# Designing a nanobody against a Methanothrix DUF2202 protein

The target is a DUF2202 domain-containing protein from Methanothrix sp.

Target sequence: VKRLLDRYSLPDPRMGEGEFANETLQDLYNDLVAQGSVSVRDALMAGAAIEEIDILDLEEYMAQTDKEDILLVYANLLRGSENHLRAFANNLERQRVEYTPQYLSEEEYRSIMEA

Starting nanobody, numbered sequentially along the chain: EVQLVESGGGLVQPGGSLRLSCAASGYTSGIVVMGWYRQAPGKGREFVAAITRNGGTNYADSVKGRFTISRDNSKNTVYLQMNSLRAEDTAVYYCAADNLGSEFTRYWGQGTQVTVSS

In silico complex, binder last:
Amino acid sequence: VKRLLDRYSLPDPRMGEGEFANETLQDLYNDLVAQGSVSVRDALMAGAAIEEIDILDLEEYMAQTDKEDILLVYANLLRGSENHLRAFANNLERQRVEYTPQYLSEEEYRSIMEA
Amino acid sequence: EVQLVESGGGLVQPGGSLRLSCAASGYTSGIVVMGWYRQAPGKGREFVAAITRNGGTNYADSVKGRFTISRDNSKNTVYLQMNSLRAEDTAVYYCAADNLGSEFTRYWGQGTQVTVSS
């Protein structure tokens, strides 16, 4: 599992195909595509999977602390990762690919997408 | 706004068992983690167990193997099955729910007393 997404930022889910409002996320996507090592669809699938892993990790970290200032930081990062996942999934949908979660349960994924 | 109601506390002998319940109501769709903390007299509140939105569970080392967290099919009620209880488990047990919502908020129940008398 690639650790590139330890530093996620918030996306804008209303962007067009292969477009992300978050500059860091856009750079990752562009680098994968430009290297010629993955298709556009494969890059989007990889990005979504990485966001799923971060969501699971953040939830685990939040569960283990009662420090409210730390919880707020984790919660903000979690919201960001959920925004990024929605952005990746929306981009896949524009390519007529329905993303199926690779790590999250379908119920949790659906809950995130409906937010 | 989430409301949490605990139940199931009481007095029990060492080695006994209790099952705590926590029912969540209100805006529950934003809850990402539910769990249990406890506070013994004169001590700080400490983590006991949690269950995430995805069903993952975490336990404090002091309760692993003895306590089990679970939830019902609706995911609005979580349970803490406490087996092989010891005197050091005596505490007020609080249910907690982390709601991501537009503003992150951790909600607390009112607490339920568990007393393990030797």

All structures and binding effects described here come from computation, and none from measurement.

## CDR3 and the target's helical surface

Q: Step 1 is Phe104Leu. The binder's Phe104, in CDR3, rests against the target's Met62, Leu71 and Ala75. If this is the only difference from the starting design, does predicted binding remain the same?

A: No, it decreases sharply, so the starting sequence remains the working design. The mutant cannot be placed reliably on the target, leaving its contacts unknown. Leucine is hydrophobic too, but may not cover this nonpolar patch as a flat ring does.

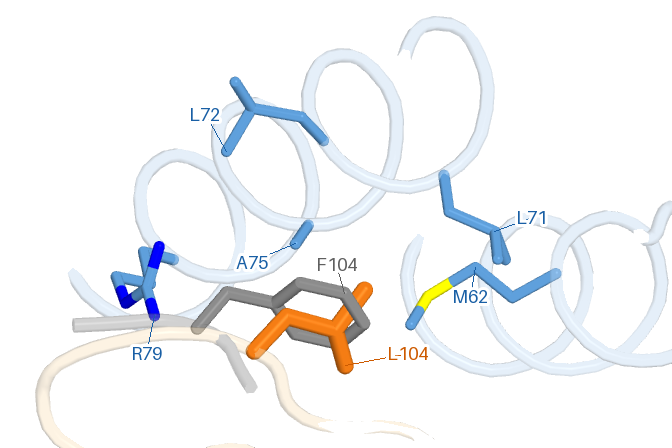
Phe104Leu, with the old side chain gray, the new one orange, and the target's Met62, Leu71, Leu72, Ala75 and Arg79 blue. Here and below, any dashes link polar atoms that lie close in one sampled model; the text counts only contacts that most of the models share.

Q: Step 2 is Asp98Tyr, at a CDR3 residue that only grazes the target's Met62 and Leu71. Is predicted binding tighter, looser or the same?

A: Looser, and Asp98 stays. No dependable binding geometry emerges. Although the nearby target residues are nonpolar, there may be too little room for a tyrosine ring.

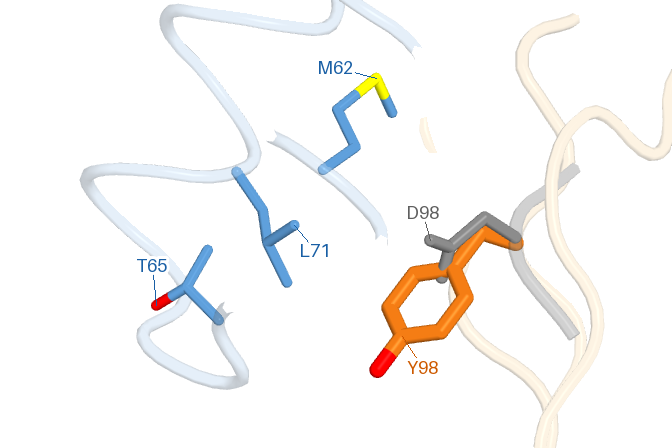
Asp98Tyr beside the target's Met62, Thr65 and Leu71.

Q: Step 3, Phe104Ile, returns to the binder's ring lying on the target's Met62, Leu71 and Ala75. What does it do to the modelled strength of the complex?

A: It weakens it greatly and is dropped. The new contacts are uncertain, but isoleucine fares like leucine, which suggests that hydrophobicity alone is insufficient here.

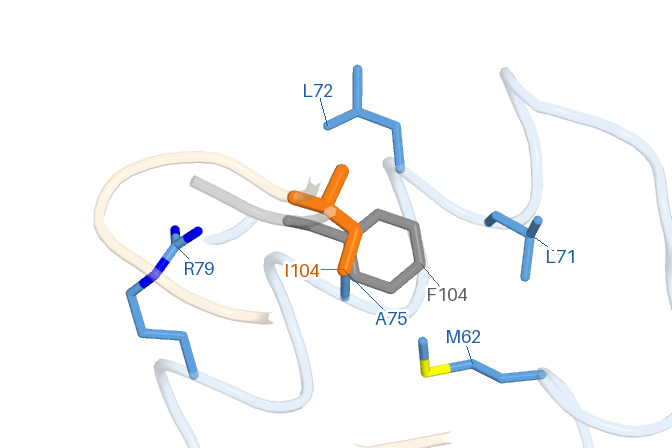
Phe104Ile with the target's Met62, Leu71, Leu72 and Ala75.

Q: Step 4, Phe104Trp, puts a larger aromatic group where phenylalanine meets those same target residues. Is computed binding increased, decreased or unchanged?

A: Decreased, though less severely than with leucine or isoleucine, and Phe104 stays. The mutant's placement is again unsure. A reasonable inference is that the patch prefers an aromatic face, with phenylalanine closer to the size it accommodates.

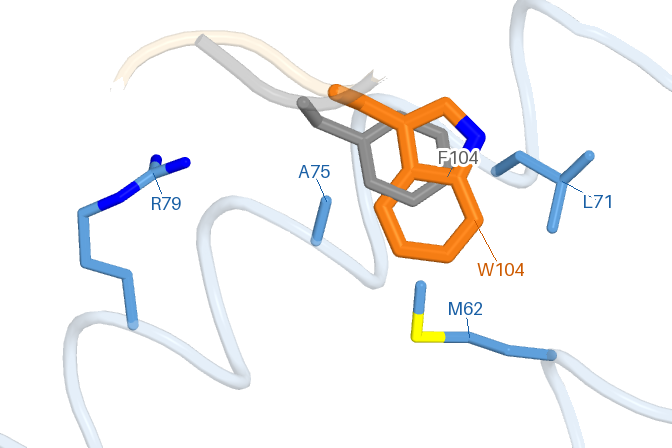
Phe104Trp near the target's Met62, Leu71, Ala75 and Arg79.

## CDR1, CDR2 and their neighbors

Q: Step 5 is Val32Pro in CDR1, where the valine leans on the target's Leu78. What would you expect against the target?

A: Expect much weaker binding, so Val32 is retained. The prediction offers no trustworthy arrangement of the complex. Proline restricts the backbone and lacks an amide hydrogen, so it may distort the loop as well as disturb the contact with Leu78.

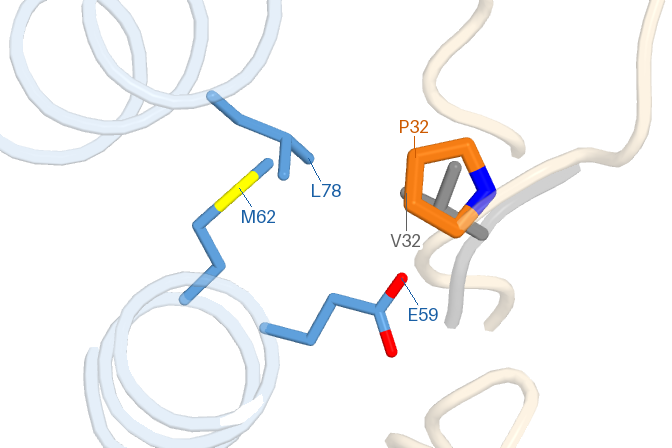
Val32Pro alongside the target's Glu59, Met62 and Leu78.

Q: Step 6 is Thr52Ile in CDR2, where the threonine lies against the target's Glu59. With this as the only difference, does predicted binding remain the same?

A: No, it falls steeply, and the mutation is set aside. Where the isoleucine would sit is unclear. It adds bulk and removes a hydroxyl, probably a poor exchange next to a charged carboxylate.

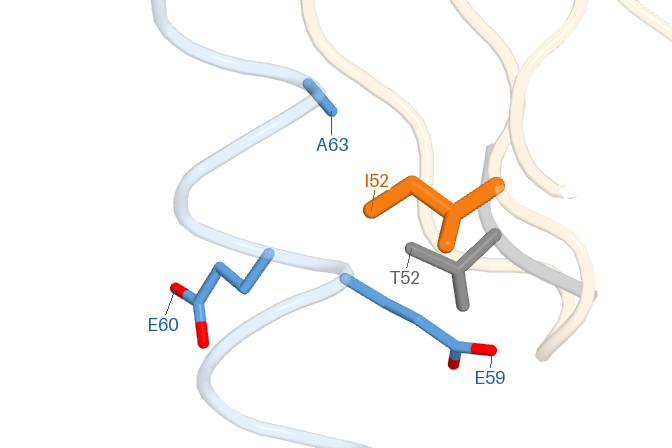
Thr52Ile with the target's Glu59, Glu60 and Ala63.

Q: Step 7 is Asn54Arg. In CDR2, Asn54 touches the target's Leu56 and Glu108 and hydrogen-bonds to both the backbone and side chain of its Ser105. What is the verdict on modelled binding: tighter, looser or the same?

A: Far looser, with no well-defined complex, so the working design is unaltered. Arginine could in principle pair with Glu108, but it is probably too long to preserve the close hydrogen bonding at Ser105.

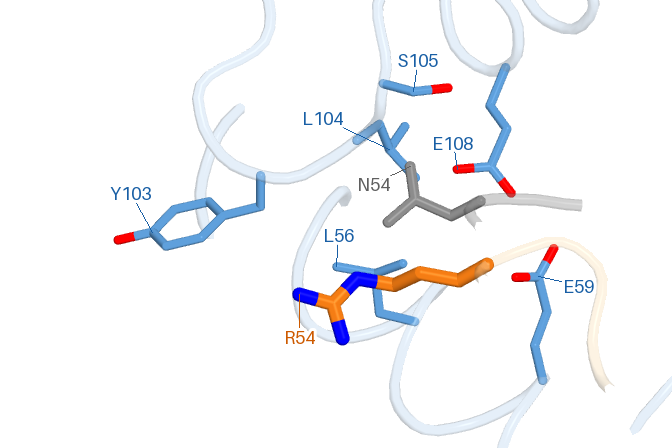
Asn54Arg among the target's Leu56, Glu59, Ser105 and Glu108.

Q: Step 8 is Val32Leu + Asp98Gly. The binder's Val32 contacts the target's Leu78, while Asp98 brushes the target's Met62 and Leu71. What does the pair do to the predicted strength of the complex?

A: It weakens it greatly, and neither mutation is kept. The resulting contacts cannot be read with confidence. Leucine might crowd Leu78 and glycine might make CDR3 too flexible, but neither is tried alone, so the loss cannot be assigned.

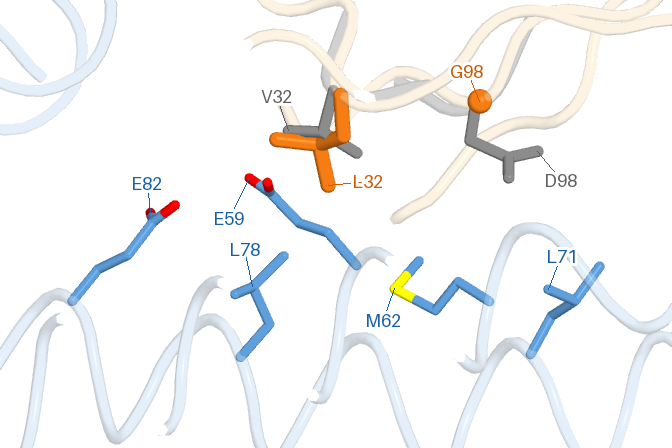
Val32Leu + Asp98Gly with the target's Glu59, Met62, Leu71, Leu78 and Glu82.

Q: Step 9 is Asn58Thr, at a CDR2 residue in only faint contact with the target's Glu60, Ala63 and Gln64. Would you classify predicted binding as increased, decreased or unchanged?

A: Increased, and this becomes the working design. Thr58 settles against Gln64. Elsewhere, the binder's Val33 now meets the target's Glu59, and in the binder's framework Tyr37 hydrogen-bonds to the backbone of Ala63 while Phe47 reaches Gln64. The compact, branched threonine may let this whole face sit closer to the helix.

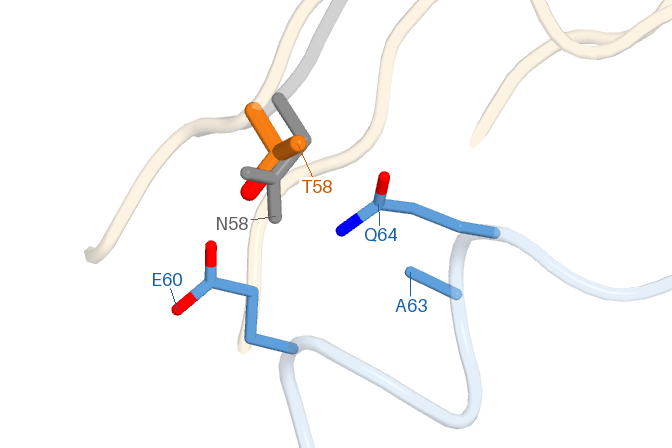
Asn58Thr beside the target's Glu60, Ala63 and Gln64.

Q: Step 10 is Asn54Ser. In the working design, Asn54 touches the target's Leu56, Leu104 and Glu108, hydrogen-bonds to its Ser105, and bonds through its own backbone to Glu108. What would you expect from the smaller residue?

A: Expect roughly unchanged binding, and the mutation is not adopted at this step. Ser54 keeps the backbone bond to Glu108 and adds a side-chain hydrogen bond to it, but gives up the Leu56, Leu104 and Ser105 contacts. Gain and loss plausibly cancel.

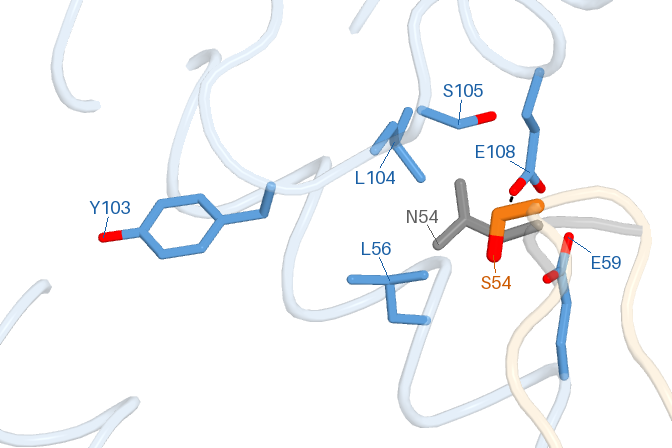
Asn54Ser among the target's Leu56, Leu104, Ser105 and Glu108.

## Around the target's Arg79 and Glu82

Q: Step 11 is Gly30Arg, at a CDR1 position with no lasting contact with the target. If nothing else changes, does computed binding remain the same?

A: Yes, about the same, and Gly30 stays. Arg30 forms a salt bridge with the target's Glu82 and touches its Ala115, while the binder's Tyr37 loses its hydrogen bond to the target's Ala63 backbone. That loss, or the cost of immobilizing a long side chain, may offset the new bridge.

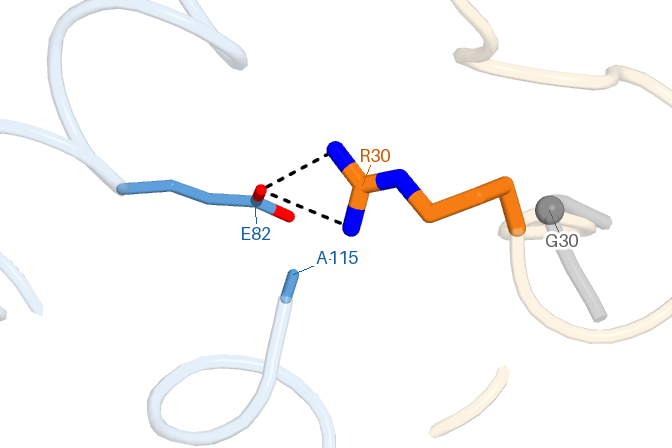
Gly30Arg with the target's Glu82 and Ala115.

Q: Step 12 is Leu100Asp. In CDR3, Leu100 lies across the target's Ala75, Leu78 and Arg79, and its backbone hydrogen-bonds to that arginine. Is predicted binding tighter, looser or the same?

A: Much looser, and Leu100 is retained. No reliable complex is obtained. Despite the positive charge on Arg79, this site seems to reward nonpolar packing, and aspartate would be costly to pull out of water against Ala75 and Leu78.

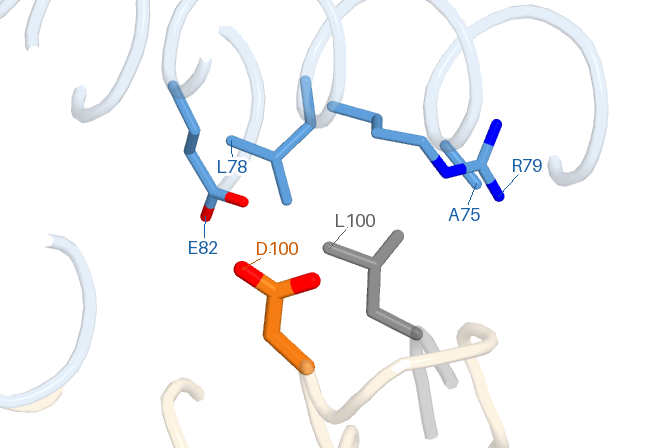
Leu100Asp near the target's Ala75, Leu78, Arg79 and Glu82.

## The target's Glu59 helix and nearby loops

Q: Step 13, Thr52Asn, replaces the CDR2 threonine resting on the target's Glu59. What does it do to the modelled strength of the complex?

A: It strengthens it, and Asn52 joins Thr58 in the working design. Asn52 still lies against Glu59 and now hydrogen-bonds to it. The binder's Thr58 and Asp98 also gain contact with the target's Glu60 and Met62, respectively. Together with the isoleucine result, this suggests that position 52 benefits from a hydrogen-bond donor able to reach the carboxylate.

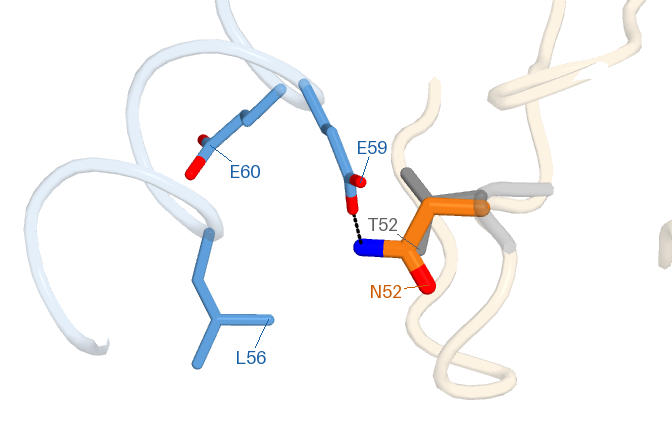
Thr52Asn beside the target's Leu56, Glu59 and Glu60.

Q: Step 14, Thr58Gly, removes the binder side chain that now meets the target's Glu60 and Gln64. Is computed binding increased, decreased or unchanged?

A: Decreased by a wide margin, so Thr58 stays. The mutant has no convincing placement of its own. Glycine offers no side chain to set against the helix and may also loosen the local backbone, consistent with threonine's fit mattering here.

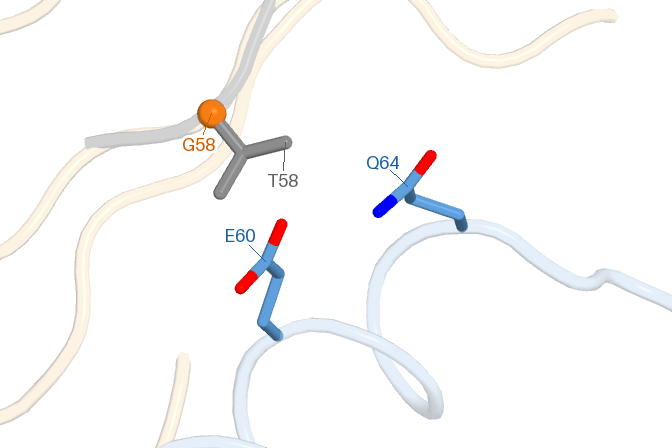
Thr58Gly, overlaid on the earlier design's pose, with the target's Glu60 and Gln64.

Q: Step 15 is Asn54Ser + Ser102Asn. The binder's Asn54 now touches the target's Leu56, Leu104 and Ser105, with hydrogen bonds to Ser105 and, through its backbone, Glu108. Ser102 in CDR3 just skims the target's Arg79. What would you expect from the pair?

A: Expect stronger binding, and both mutations enter the working design. Ser54 keeps the Ser105 contacts and the backbone bond to Glu108, and adds a side-chain hydrogen bond to Glu108. Asn102 hardly engages Arg79. Serine's fuller bonding is a possible explanation, but Asn54Ser alone is neutral in step 10, before Asn52 is present, and neither mutation is isolated in this background.

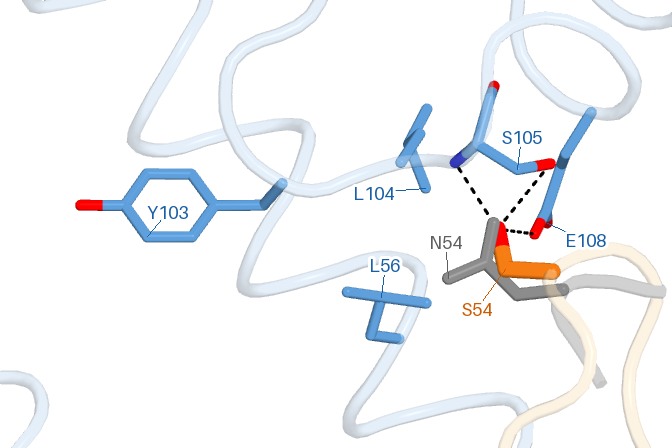
Asn54Ser with the target's Leu56, Tyr103, Leu104, Ser105 and Glu108.

Q: Step 16 is Arg106Asp. In CDR3, Arg106 hydrogen-bonds to the target's backbone at Met62 and Thr65 and lies against its Leu71. If this is the only difference from the working design, does predicted binding remain the same?

A: No, it drops sharply, and Arg106 is kept. The mutant's contacts are unresolved. Aspartate is short and cannot donate hydrogen bonds to backbone carbonyls, which probably explains the loss, and the target's nearby Asp66 may also repel it.

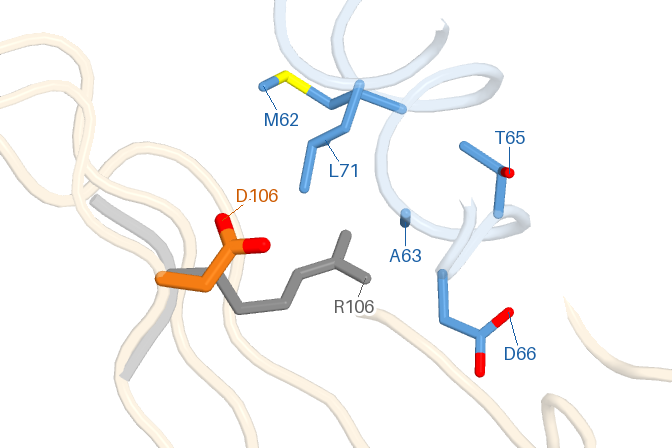
Arg106Asp, overlaid on the earlier design's pose, with the target's Met62, Thr65, Asp66 and Leu71.

## The whole interface

The best design comes from step 15. It carries Thr52Asn + Asn54Ser + Asn58Thr + Ser102Asn and is predicted to bind far better than the start, with a confidently modelled interface.

Final sequence: EVQLVESGGGLVQPGGSLRLSCAASGYTSGIVVMGWYRQAPGKGREFVAAINRSGGTTYADSVKGRFTISRDNSKNTVYLQMNSLRAEDTAVYYCAADNLGNEFTRYWGQGTQVTVSS

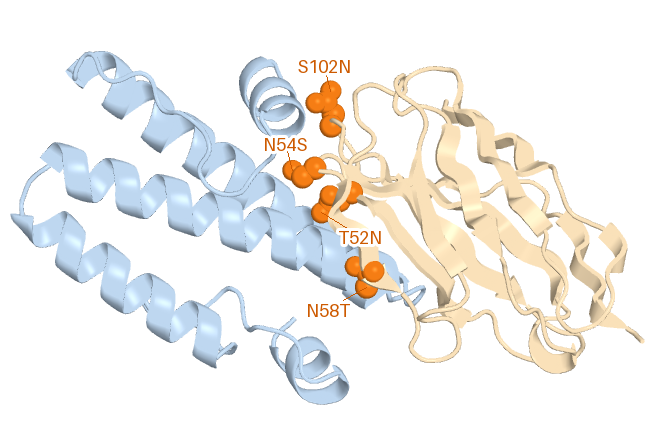
The final complex, with the target pale blue, the binder pale orange, and side chains that differ from the start as orange spheres.

Against the target's nonpolar surface of Met62, Leu71, Leu72, Ala75 and Leu78, the predictions favor a binder with phenylalanine at 104, leucine at 100 and valine at 32. Beside them, they favor a long hydrogen-bond donor, Arg106, reaching the target's backbone.

In CDR2 they favor compact polar side chains: Asn52 bonding to the target's Glu59, serine or asparagine at 54 next to its Ser105 and Glu108, and Thr58 against its Glu60 and Gln64.

Other binder residues contribute modelled contacts, though no mutation tests them. Arg53 forms salt bridges with the target's Glu59, Glu82 and Glu108. In the framework, Tyr37 and Phe47 cover the target from Ala63 to Asp66, while Arg45 and Lys75 pair with its Asp66 and Glu107, respectively.

The predictions disfavor aliphatic or larger aromatic replacements at binder position 104, aspartate at 100 or 106, proline at 32, isoleucine at 52, glycine at 58, and bulky residues such as arginine at 54 or tyrosine at 98. An added salt bridge, as at position 30, does not by itself ensure better predicted binding.